# Minibinder design against a Bacteroidota maleylpyruvate isomerase domain protein

The target is a mycothiol-dependent maleylpyruvate isomerase metal-binding domain-containing protein from Bacteroidota. The sequence used here may be a single domain of that protein.

Target sequence: MHQATFLETAHLFRPLHESLIQLLKELEPADWNKSTVAKDWSVKDIVAHLLDTTIRGIAVLRDKHFADSGPSQHDYQSLVKYINQLNASFIFAAKRFSPALLIELLEFTGPIHTQLLYELAPYEKAVFSVAWAGESTSMNWFHVAREYTEKYHHQLQIREAVGKTEALMTATFFAPFIQTFFLGLPHLLKDHQAPDEAVVALEVAGSIGAICYLQFKAGQWQIQQDGLLNNLYARTVIPADIAWKLFTKAVLPKEIFPLVKLEGNQALAKQLLNLVAVIA

Starting design, a 91-residue minibinder: MTEEERKELAELVRQIKGYSDEISKRIDGVDLSGAEDQKAKKRFMNANRDYAEITAFADLREGGDATEEELKKLREDLEIIKSFYERYFKQ

The two are predicted to dock like this:
Amino acid sequence: MHQATFLETAHLFRPLHESLIQLLKELEPADWNKSTVAKDWSVKDIVAHLLDTTIRGIAVLRDKHFADSGPSQHDYQSLVKYINQLNASFIFAAKRFSPALLIELLEFTGPIHTQLLYELAPYEKAVFSVAWAGESTSMNWFHVAREYTEKYHHQLQIREAVGKTEALMTATFFAPFIQTFFLGLPHLLKDHQAPDEAVVALEVAGSIGAICYLQFKAGQWQIQQDGLLNNLYARTVIPADIAWKLFTKAVLPKEIFPLVKLEGNQALAKQLLNLVAVIA
Amino acid sequence: MTEEERKELAELVRQIKGYSDEISKRIDGVDLSGAEDQKAKKRFMNANRDYAEITAFADLREGGDATEEELKKLREDLEIIKSFYERYFKQ
Repeated sequence: MHQATFLETAHLFRPLHESLIQLLKELEPADWNKSTVAKDWSVKDIVAHLLDTTIRGIAVLRDKHFADSGPSQHDYQSLVKYINQLNASFIFAAKRFSPALLIELLEFTGPIHTQLLYELAPYEKAVFSVAWAGESTSMNWFHVAREYTEKYHHQLQIREAVGKTEALMTATFFAPFIQTFFLGLPHLLKDHQAPDEAVVALEVAGSIGAICYLQFKAGQWQIQQDGLLNNLYARTVIPADIAWKLFTKAVLPKEIFPLVKLEGNQALAKQLLNLVAVIA
Repeated sequence: MTEEERKELAELVRQIKGYSDEISKRIDGVDLSGAEDQKAKKRFMNANRDYAEITAFADLREGGDATEEELKKLREDLEIIKSFYERYFKQ
């Protein structure tokens, strides 16, 4: 069993929410129908999804209300199927909401959810585990970080569709998003072998990006905190504007091979491109 | 925004980020071990989270515009981060 290193993200939710509301109020009517990198979702659909997850978060965290028994089985594929069906049903129903109503509902619900997340005690057991990291139980700080990645990347999808990504492509907002995804790397590599003490690196390039080092030790991959490692067994370097699309399944590794750098052991370097830290 | 408000916005962001930079250099040196009670530890953790949020808001406003309410928030944020710095990092 591996335990992720604490990553603070609770402080980012209010600024992110206020930035979202400001953006949505500036959209032209035609912007709401634009396609996004989330293949089947328009800008409006993503806004509806953000409302849905906000409402679900409040119901669970504040009201202890669980609408159903969850996925039919306790495996990852059953969870994916359940979440996808849940998302699709809300987006279908939300077709009846106007953009103005969506904004008003987000203005009301967003601060409530943000405060609930802000107040969670970081080292207590979370209501939901972070399944894509291979955890059966998680601490609140990791659940909160996962919630941050959801709100961040969906707002980034909206911003990309309307050409306004710059506000969120900063070290303050982008690096914690990437660092949260990196916490899934030990699980991603769990069935891959290497020489003992071998180190691999996944780098999201640029001043806003981040780098993660993993060492193979005693049959397990472990994230290295100090980063003073030489002789990399494999290294993968991804541009920031490609990384956020890749890790959220908006593009596939084969579509972006010419845009990334793969060094050392090619099998491991390519495997690092398969990091996916969203349920989809 | 007026020219005067634009100057104030830039100055607020500059000062907030200045305090944030000084805090980030010193935060690992804060020692709450020993006989300190749980309330003191909780107060520091909450203040640390507040300072980080204030920094994120300032980052959003750098080089941009702000409403009158956002300027008011930044004025309040400056006082909060200054107080945090003086309480824990000034000696």

The site on the target is mostly helical. A stretch near the N-terminus presents A10, H11, R14, P15, E18, S19 and Q22, with E8 in the loop just before it. Y118 lies toward the A10 end of this stretch, while T170, T172 and F173 form a neighbouring patch.

The starting binder meets the site mainly through its second helix, using R49, D50, A52, E53, A56, F57, D59 and L60, with R61 reaching over from the loop that follows. Each step makes one edit to the parent, meaning the best design so far. All structures and all shifts in binding come from computation, not from experiment.

## 1. R to N at position 61

Changing R to N at position 61 gives a design that ranks worse than the parent. R61 hydrogen bonds to the target's Q22, and with asparagine there the binder cannot be placed reliably on the target. The shorter side chain may be unable to span the gap from the loop. R61 stays.

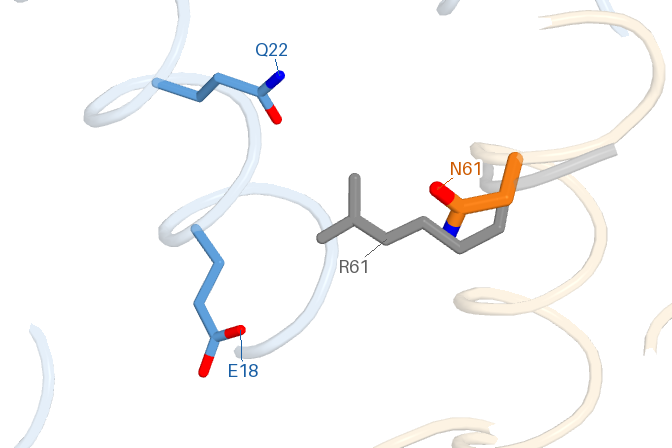
R to N at position 61, with the old side chain in gray, the new one in orange and target residues E18 and Q22 in blue. Only one of the repeated predictions is pictured each time, with dashes for its possible hydrogen bonds; the text counts only contacts that most of the models share.

## 2. R to Q at position 49

With R to Q at position 49, computed binding goes down sharply. In the parent, R49 forms a salt bridge with the target's E8, lies against A10 and Y118, and hydrogen bonds to the Y118 backbone. Glutamine is shorter and uncharged, but the variant has no dependable modelled complex, so it is unclear which difference matters. The edit is dropped.

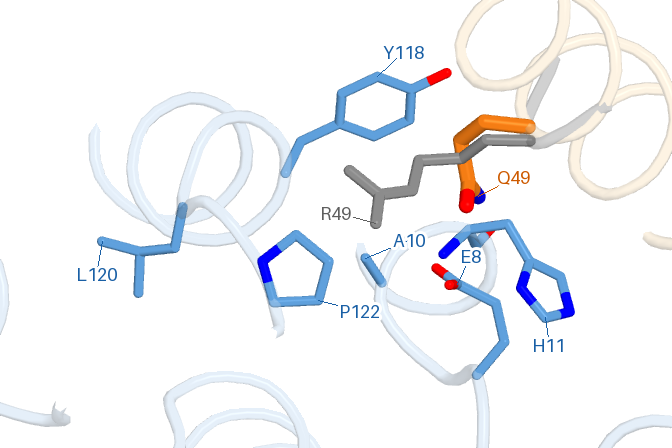
R to Q at position 49, overlaid on the parent's pose, near target residues E8, A10, H11 and Y118.

## 3. E to S at position 53

The design with E to S at position 53 is predicted to bind far more weakly. E53 lies across the target's H11, R14 and P15 and pairs its negative charge with R14. Serine has neither the charge nor the reach, which may be why the variant's placement becomes uncertain. The parent keeps E53.

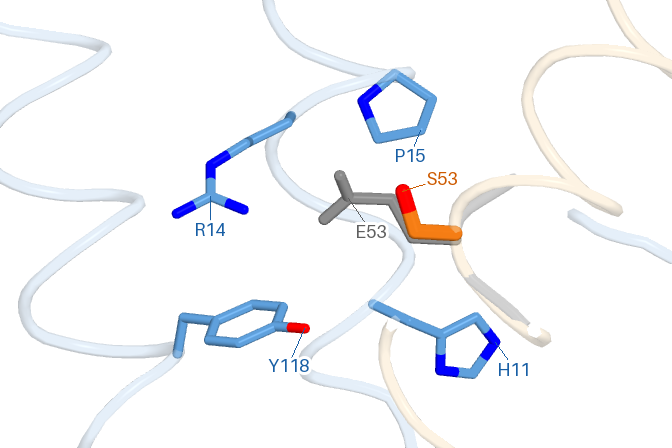
E to S at position 53, laid onto the parent's pose, with target residues H11, R14 and P15.

## 4. A to L at position 52

The edit A to L at position 52 improves the modelled interface greatly. Both side chains touch the same target residue, H11. Alanine offers it only a methyl group, whereas leucine can cover more of the histidine ring, so the gain probably comes from burying an existing contact more fully. The L52 design becomes the parent.

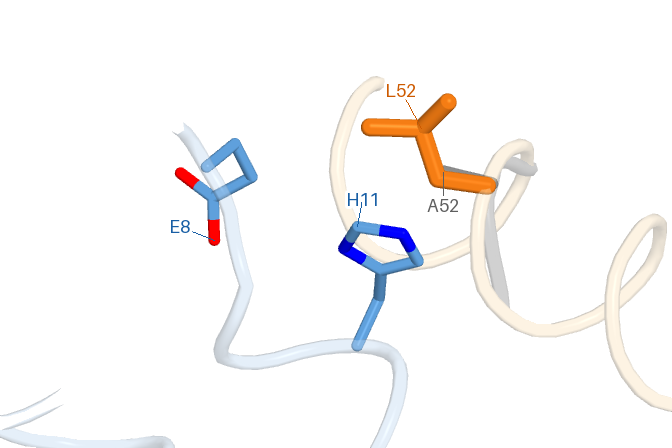
A to L at position 52, beside target residues E8 and H11.

## 5. A to E at position 56

After A to E at position 56, the design ranks far worse. A56 rests on the target's P15, and the glutamate variant settles into no trustworthy pose. A likely reason is that the helices approach closely here, leaving little room for a long side chain, and proline offers nothing to offset a buried charge. A56 is retained.

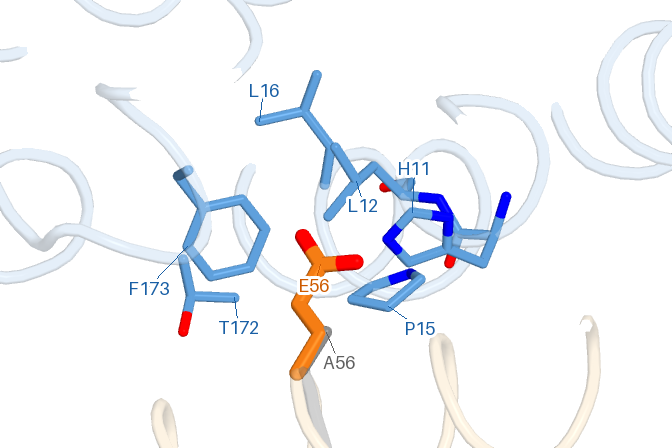
A to E at position 56, superposed on the parent's pose, among target residues L12, P15, T172 and F173.

## 6. E to N at position 53

Computed binding goes down steeply with E to N at position 53. The parent's glutamate contacts the target's H11 and P15 and is salt-bridged to R14, while the variant's pose is too uncertain to assign contacts. Asparagine is polar but neutral and shorter, which suggests that hydrogen-bonding ability alone cannot replace glutamate. The parent is unchanged.

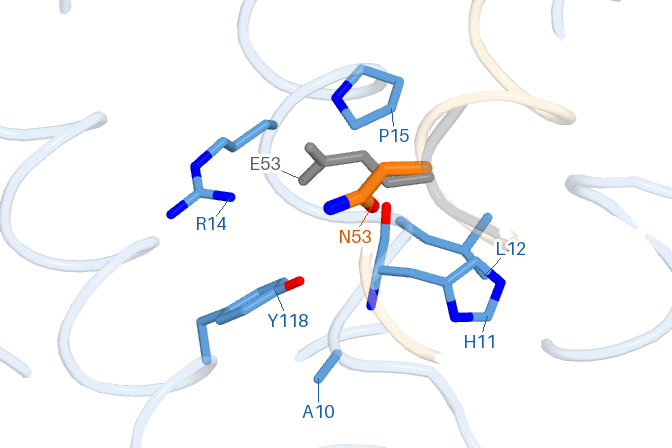
E to N at position 53, overlaid on the parent's pose, with target residues H11, R14, P15 and Y118.

## 7. E to R at position 53

The variant carrying E to R at position 53 is predicted to bind much worse. The edit puts a positive charge where E53 pairs with the target's R14, and no reliable complex emerges. Repulsion between the arginines may contribute, but the neutral replacements also fare badly, so loss of the salt bridge is the simplest shared explanation. E53 stays.

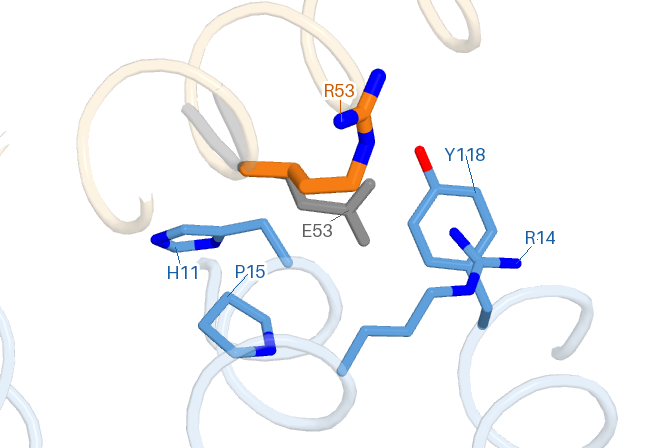
E to R at position 53, laid onto the parent's pose, near target residues H11, R14 and P15.

## 8. F to Y at position 57

Changing F to Y at position 57 leaves computed binding about level. F57 lies along the target's R14, P15 and E18. Tyrosine keeps the contacts with P15 and E18 and adds a hydrogen bond to E18, but no longer touches R14. The gain and loss may cancel, and an exposed hydrogen bond is often worth little because water competes for it. The parent keeps F57.

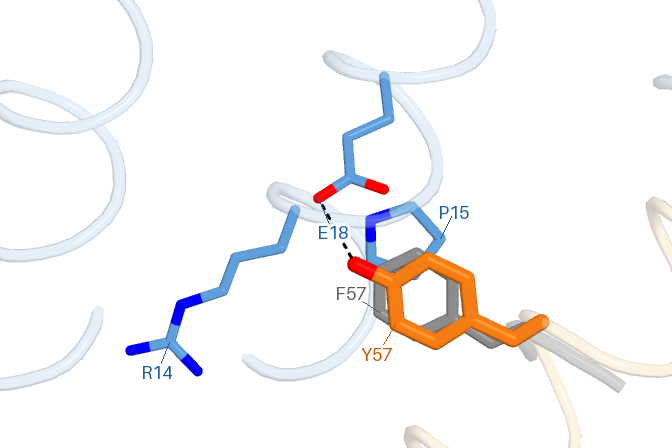
F to Y at position 57, with target residues R14, P15 and E18.

## 9. R to G at position 49

With R to G at position 49, the design ranks better. In this parent, R49 touches the target's E8, A10 and Y118, with its salt bridge to E8 and its hydrogen bond to the Y118 backbone. Glycine only grazes H11 and Y118. Elsewhere, the binder's D59 gains contact with the target's F173, and the binder's D50 loses its hydrogen bond to Y118.

These contacts do not readily explain the result, though a small shift of the helix toward F173 is possible. The glutamine of step 2 sits in a parent without L52, so the two edits are not directly comparable. G49 is carried forward alongside L52.

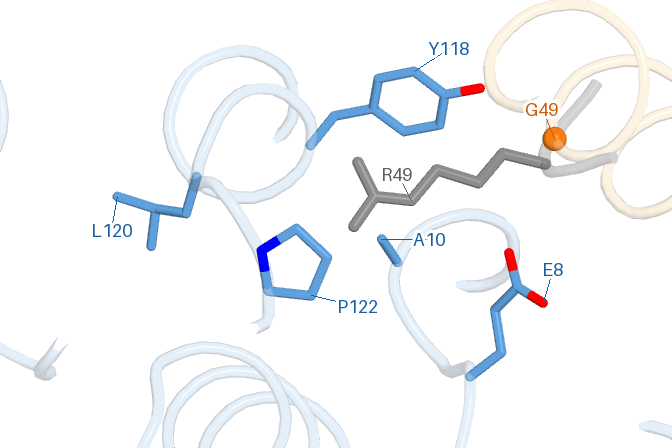
R to G at position 49, near target residues E8, A10 and Y118.

## 10. D to E at position 59

The design with D to E at position 59 ranks about the same as the parent. D59 hydrogen bonds to the target's T170 and sits against T170, T172 and F173. The longer glutamate bonds to both threonines but gives up F173, and the binder's L60 loses touch with the target's S19. This looks like an even trade, and D59 remains.

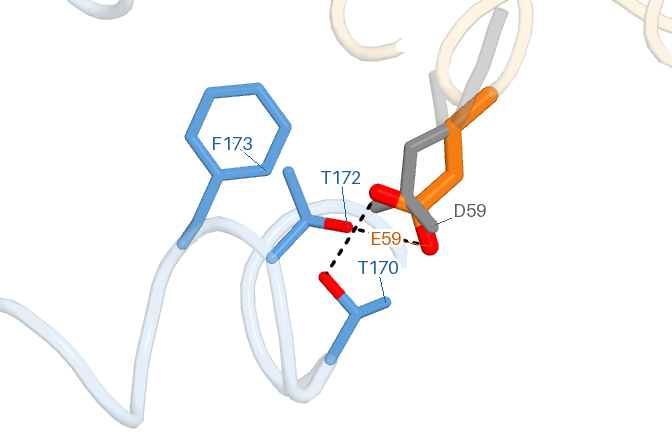
D to E at position 59, with target residues T170, T172 and F173.

## 11. G to F at position 49

After G to F at position 49, the binder is predicted to bind more tightly. Where glycine hardly reaches the target's H11 and Y118, phenylalanine rests against both and against A10. Its ring probably fills the vacant space with a broad nonpolar surface, well suited to a patch made of a methyl group and aromatic rings. The design with F49 and L52 is the new parent.

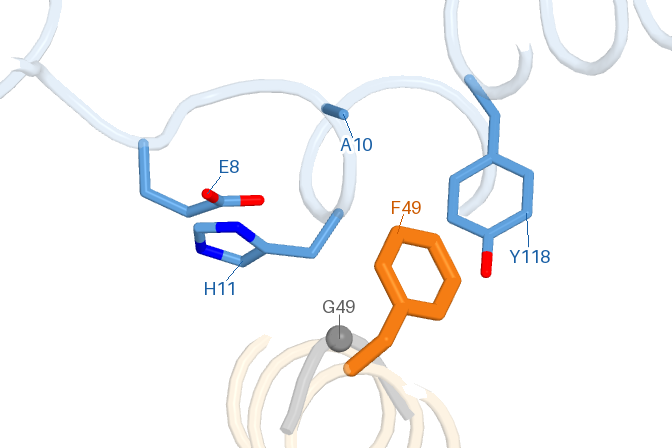
G to F at position 49, beside target residues A10, H11 and Y118.

## 12. F to I at position 49

The modelled interface deteriorates with F to I at position 49. Isoleucine still meets the target's H11 and Y118, but touches E8 in place of A10. Nonpolar character alone thus seems insufficient: a branched side chain may fit this patch less well than a flat ring, and it cannot pair with the charge of E8. F49 stays.

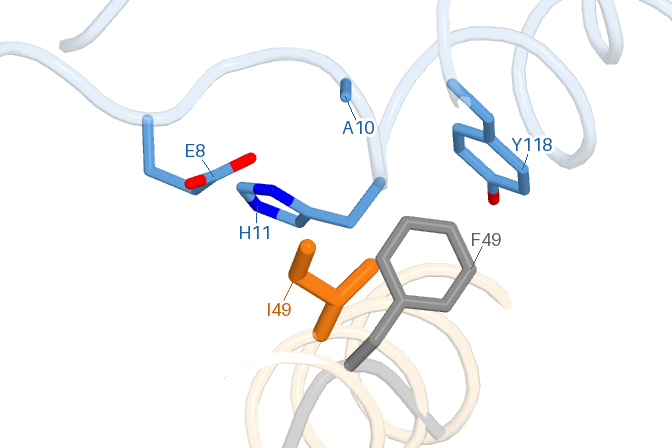
F to I at position 49, with target residues E8, A10, H11 and Y118.

## 13. F to A at position 57

Changing F to A at position 57 sends computed binding down. The ring spans the target's R14, P15 and E18, whereas alanine reaches only P15. The binder's E53 picks up contact with the target's H11, and its D59 loses contact with F173. Since tyrosine is tolerated here, the likely cost is the surface that an aromatic ring covers. The edit is not kept.

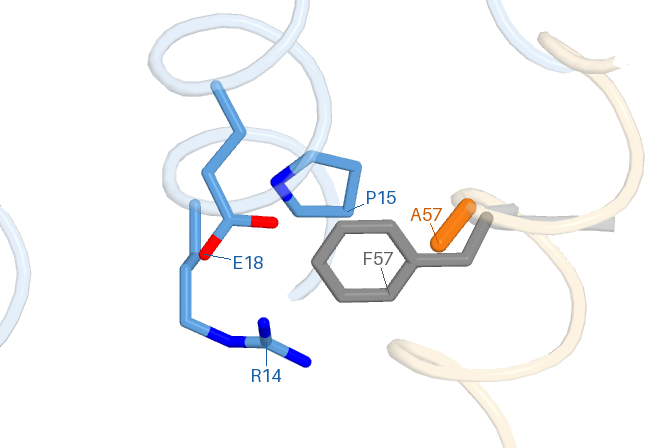
F to A at position 57, near target residues R14, P15 and E18.

## 14. L to N at position 60

The variant with L to N at position 60 ranks far worse. L60 nestles among the target's P15, S19 and F173, linking the N-terminal helix with the neighbouring patch. Asparagine retains only F173, and the binder's D59 loses its own contact with that residue. A smaller, polar amide presumably fills this largely nonpolar spot poorly and is costly to remove from water. L60 is retained.

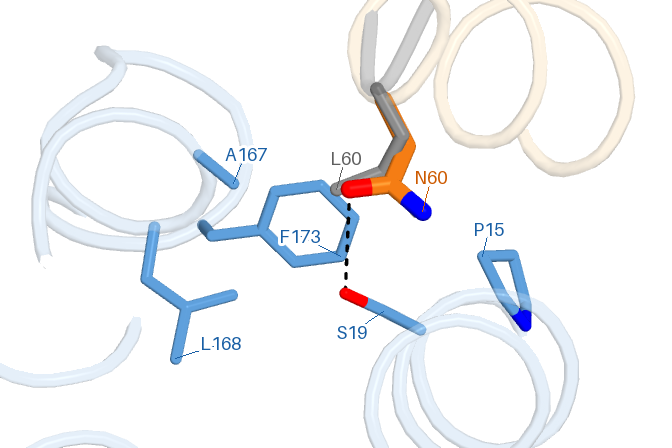
L to N at position 60, among target residues P15, S19, L168 and F173.

## 15. A to I at position 56

With A to I at position 56, the binder is predicted to bind far more weakly. Alanine's methyl group meets the target's P15, but the isoleucine variant cannot be positioned with any certainty. Nonpolar isoleucine and charged glutamate both bring large predicted losses here, which points to size as the common problem. The parent keeps A56.

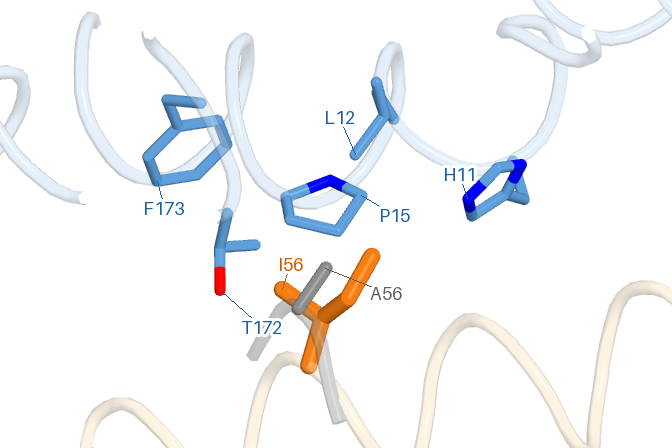
A to I at position 56, superposed on the parent's pose, with target residues L12, P15, T172 and F173.

## The resulting design

The best design overall comes from step 11. It differs from the start by A to L at position 52 and R to F at position 49, the latter by way of glycine. It ranks far better than the start, and its interface is predicted with confidence. In its modelled complex, the binder's N46 also hydrogen bonds to the target's Y118.

Final sequence: MTEEERKELAELVRQIKGYSDEISKRIDGVDLSGAEDQKAKKRFMNANFDYLEITAFADLREGGDATEEELKKLREDLEIIKSFYERYFKQ

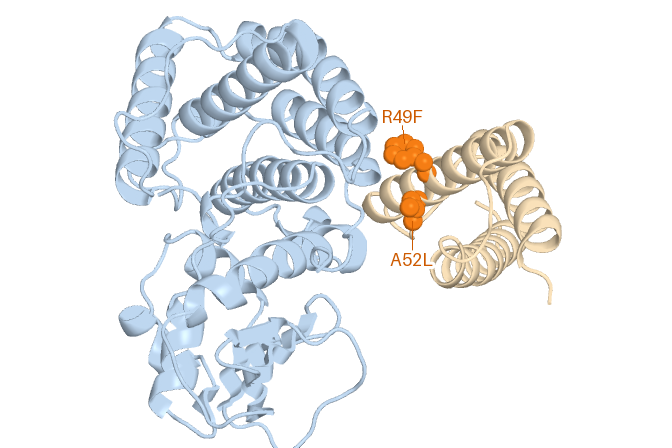
The whole final complex, with the target in pale blue, the binder in pale orange and the side chains that differ from the start as orange spheres.

## What this target wants from a binder

The predictions favor a helix that lays nonpolar side chains over the target's H11 and P15 and offers an acidic partner to R14. On the binder, that means glutamate at position 53 for the salt bridge, a small alanine at 56 against P15, leucine at 52 over H11, and leucine at 60 between P15, S19 and F173.

Around that core there is more latitude. Phenylalanine ranks best of the residues tried at binder position 49, facing the target's A10, H11 and Y118, and with L52 present a salt bridge to E8 is dispensable. Position 57 favors an aromatic ring, either F or Y. Position 59 accepts D or E, hydrogen bonding to the threonines of the target's T170 and T172 patch.

The edits to avoid most, by predicted binding, are adding bulk at position 56, replacing E53 with a neutral or positive residue, putting a polar residue such as asparagine at 60 and, at least in the starting design, placing glutamine at 49. Smaller but clear predicted losses come from removing the ring at 57, exchanging F49 for isoleucine and shortening R61 to asparagine.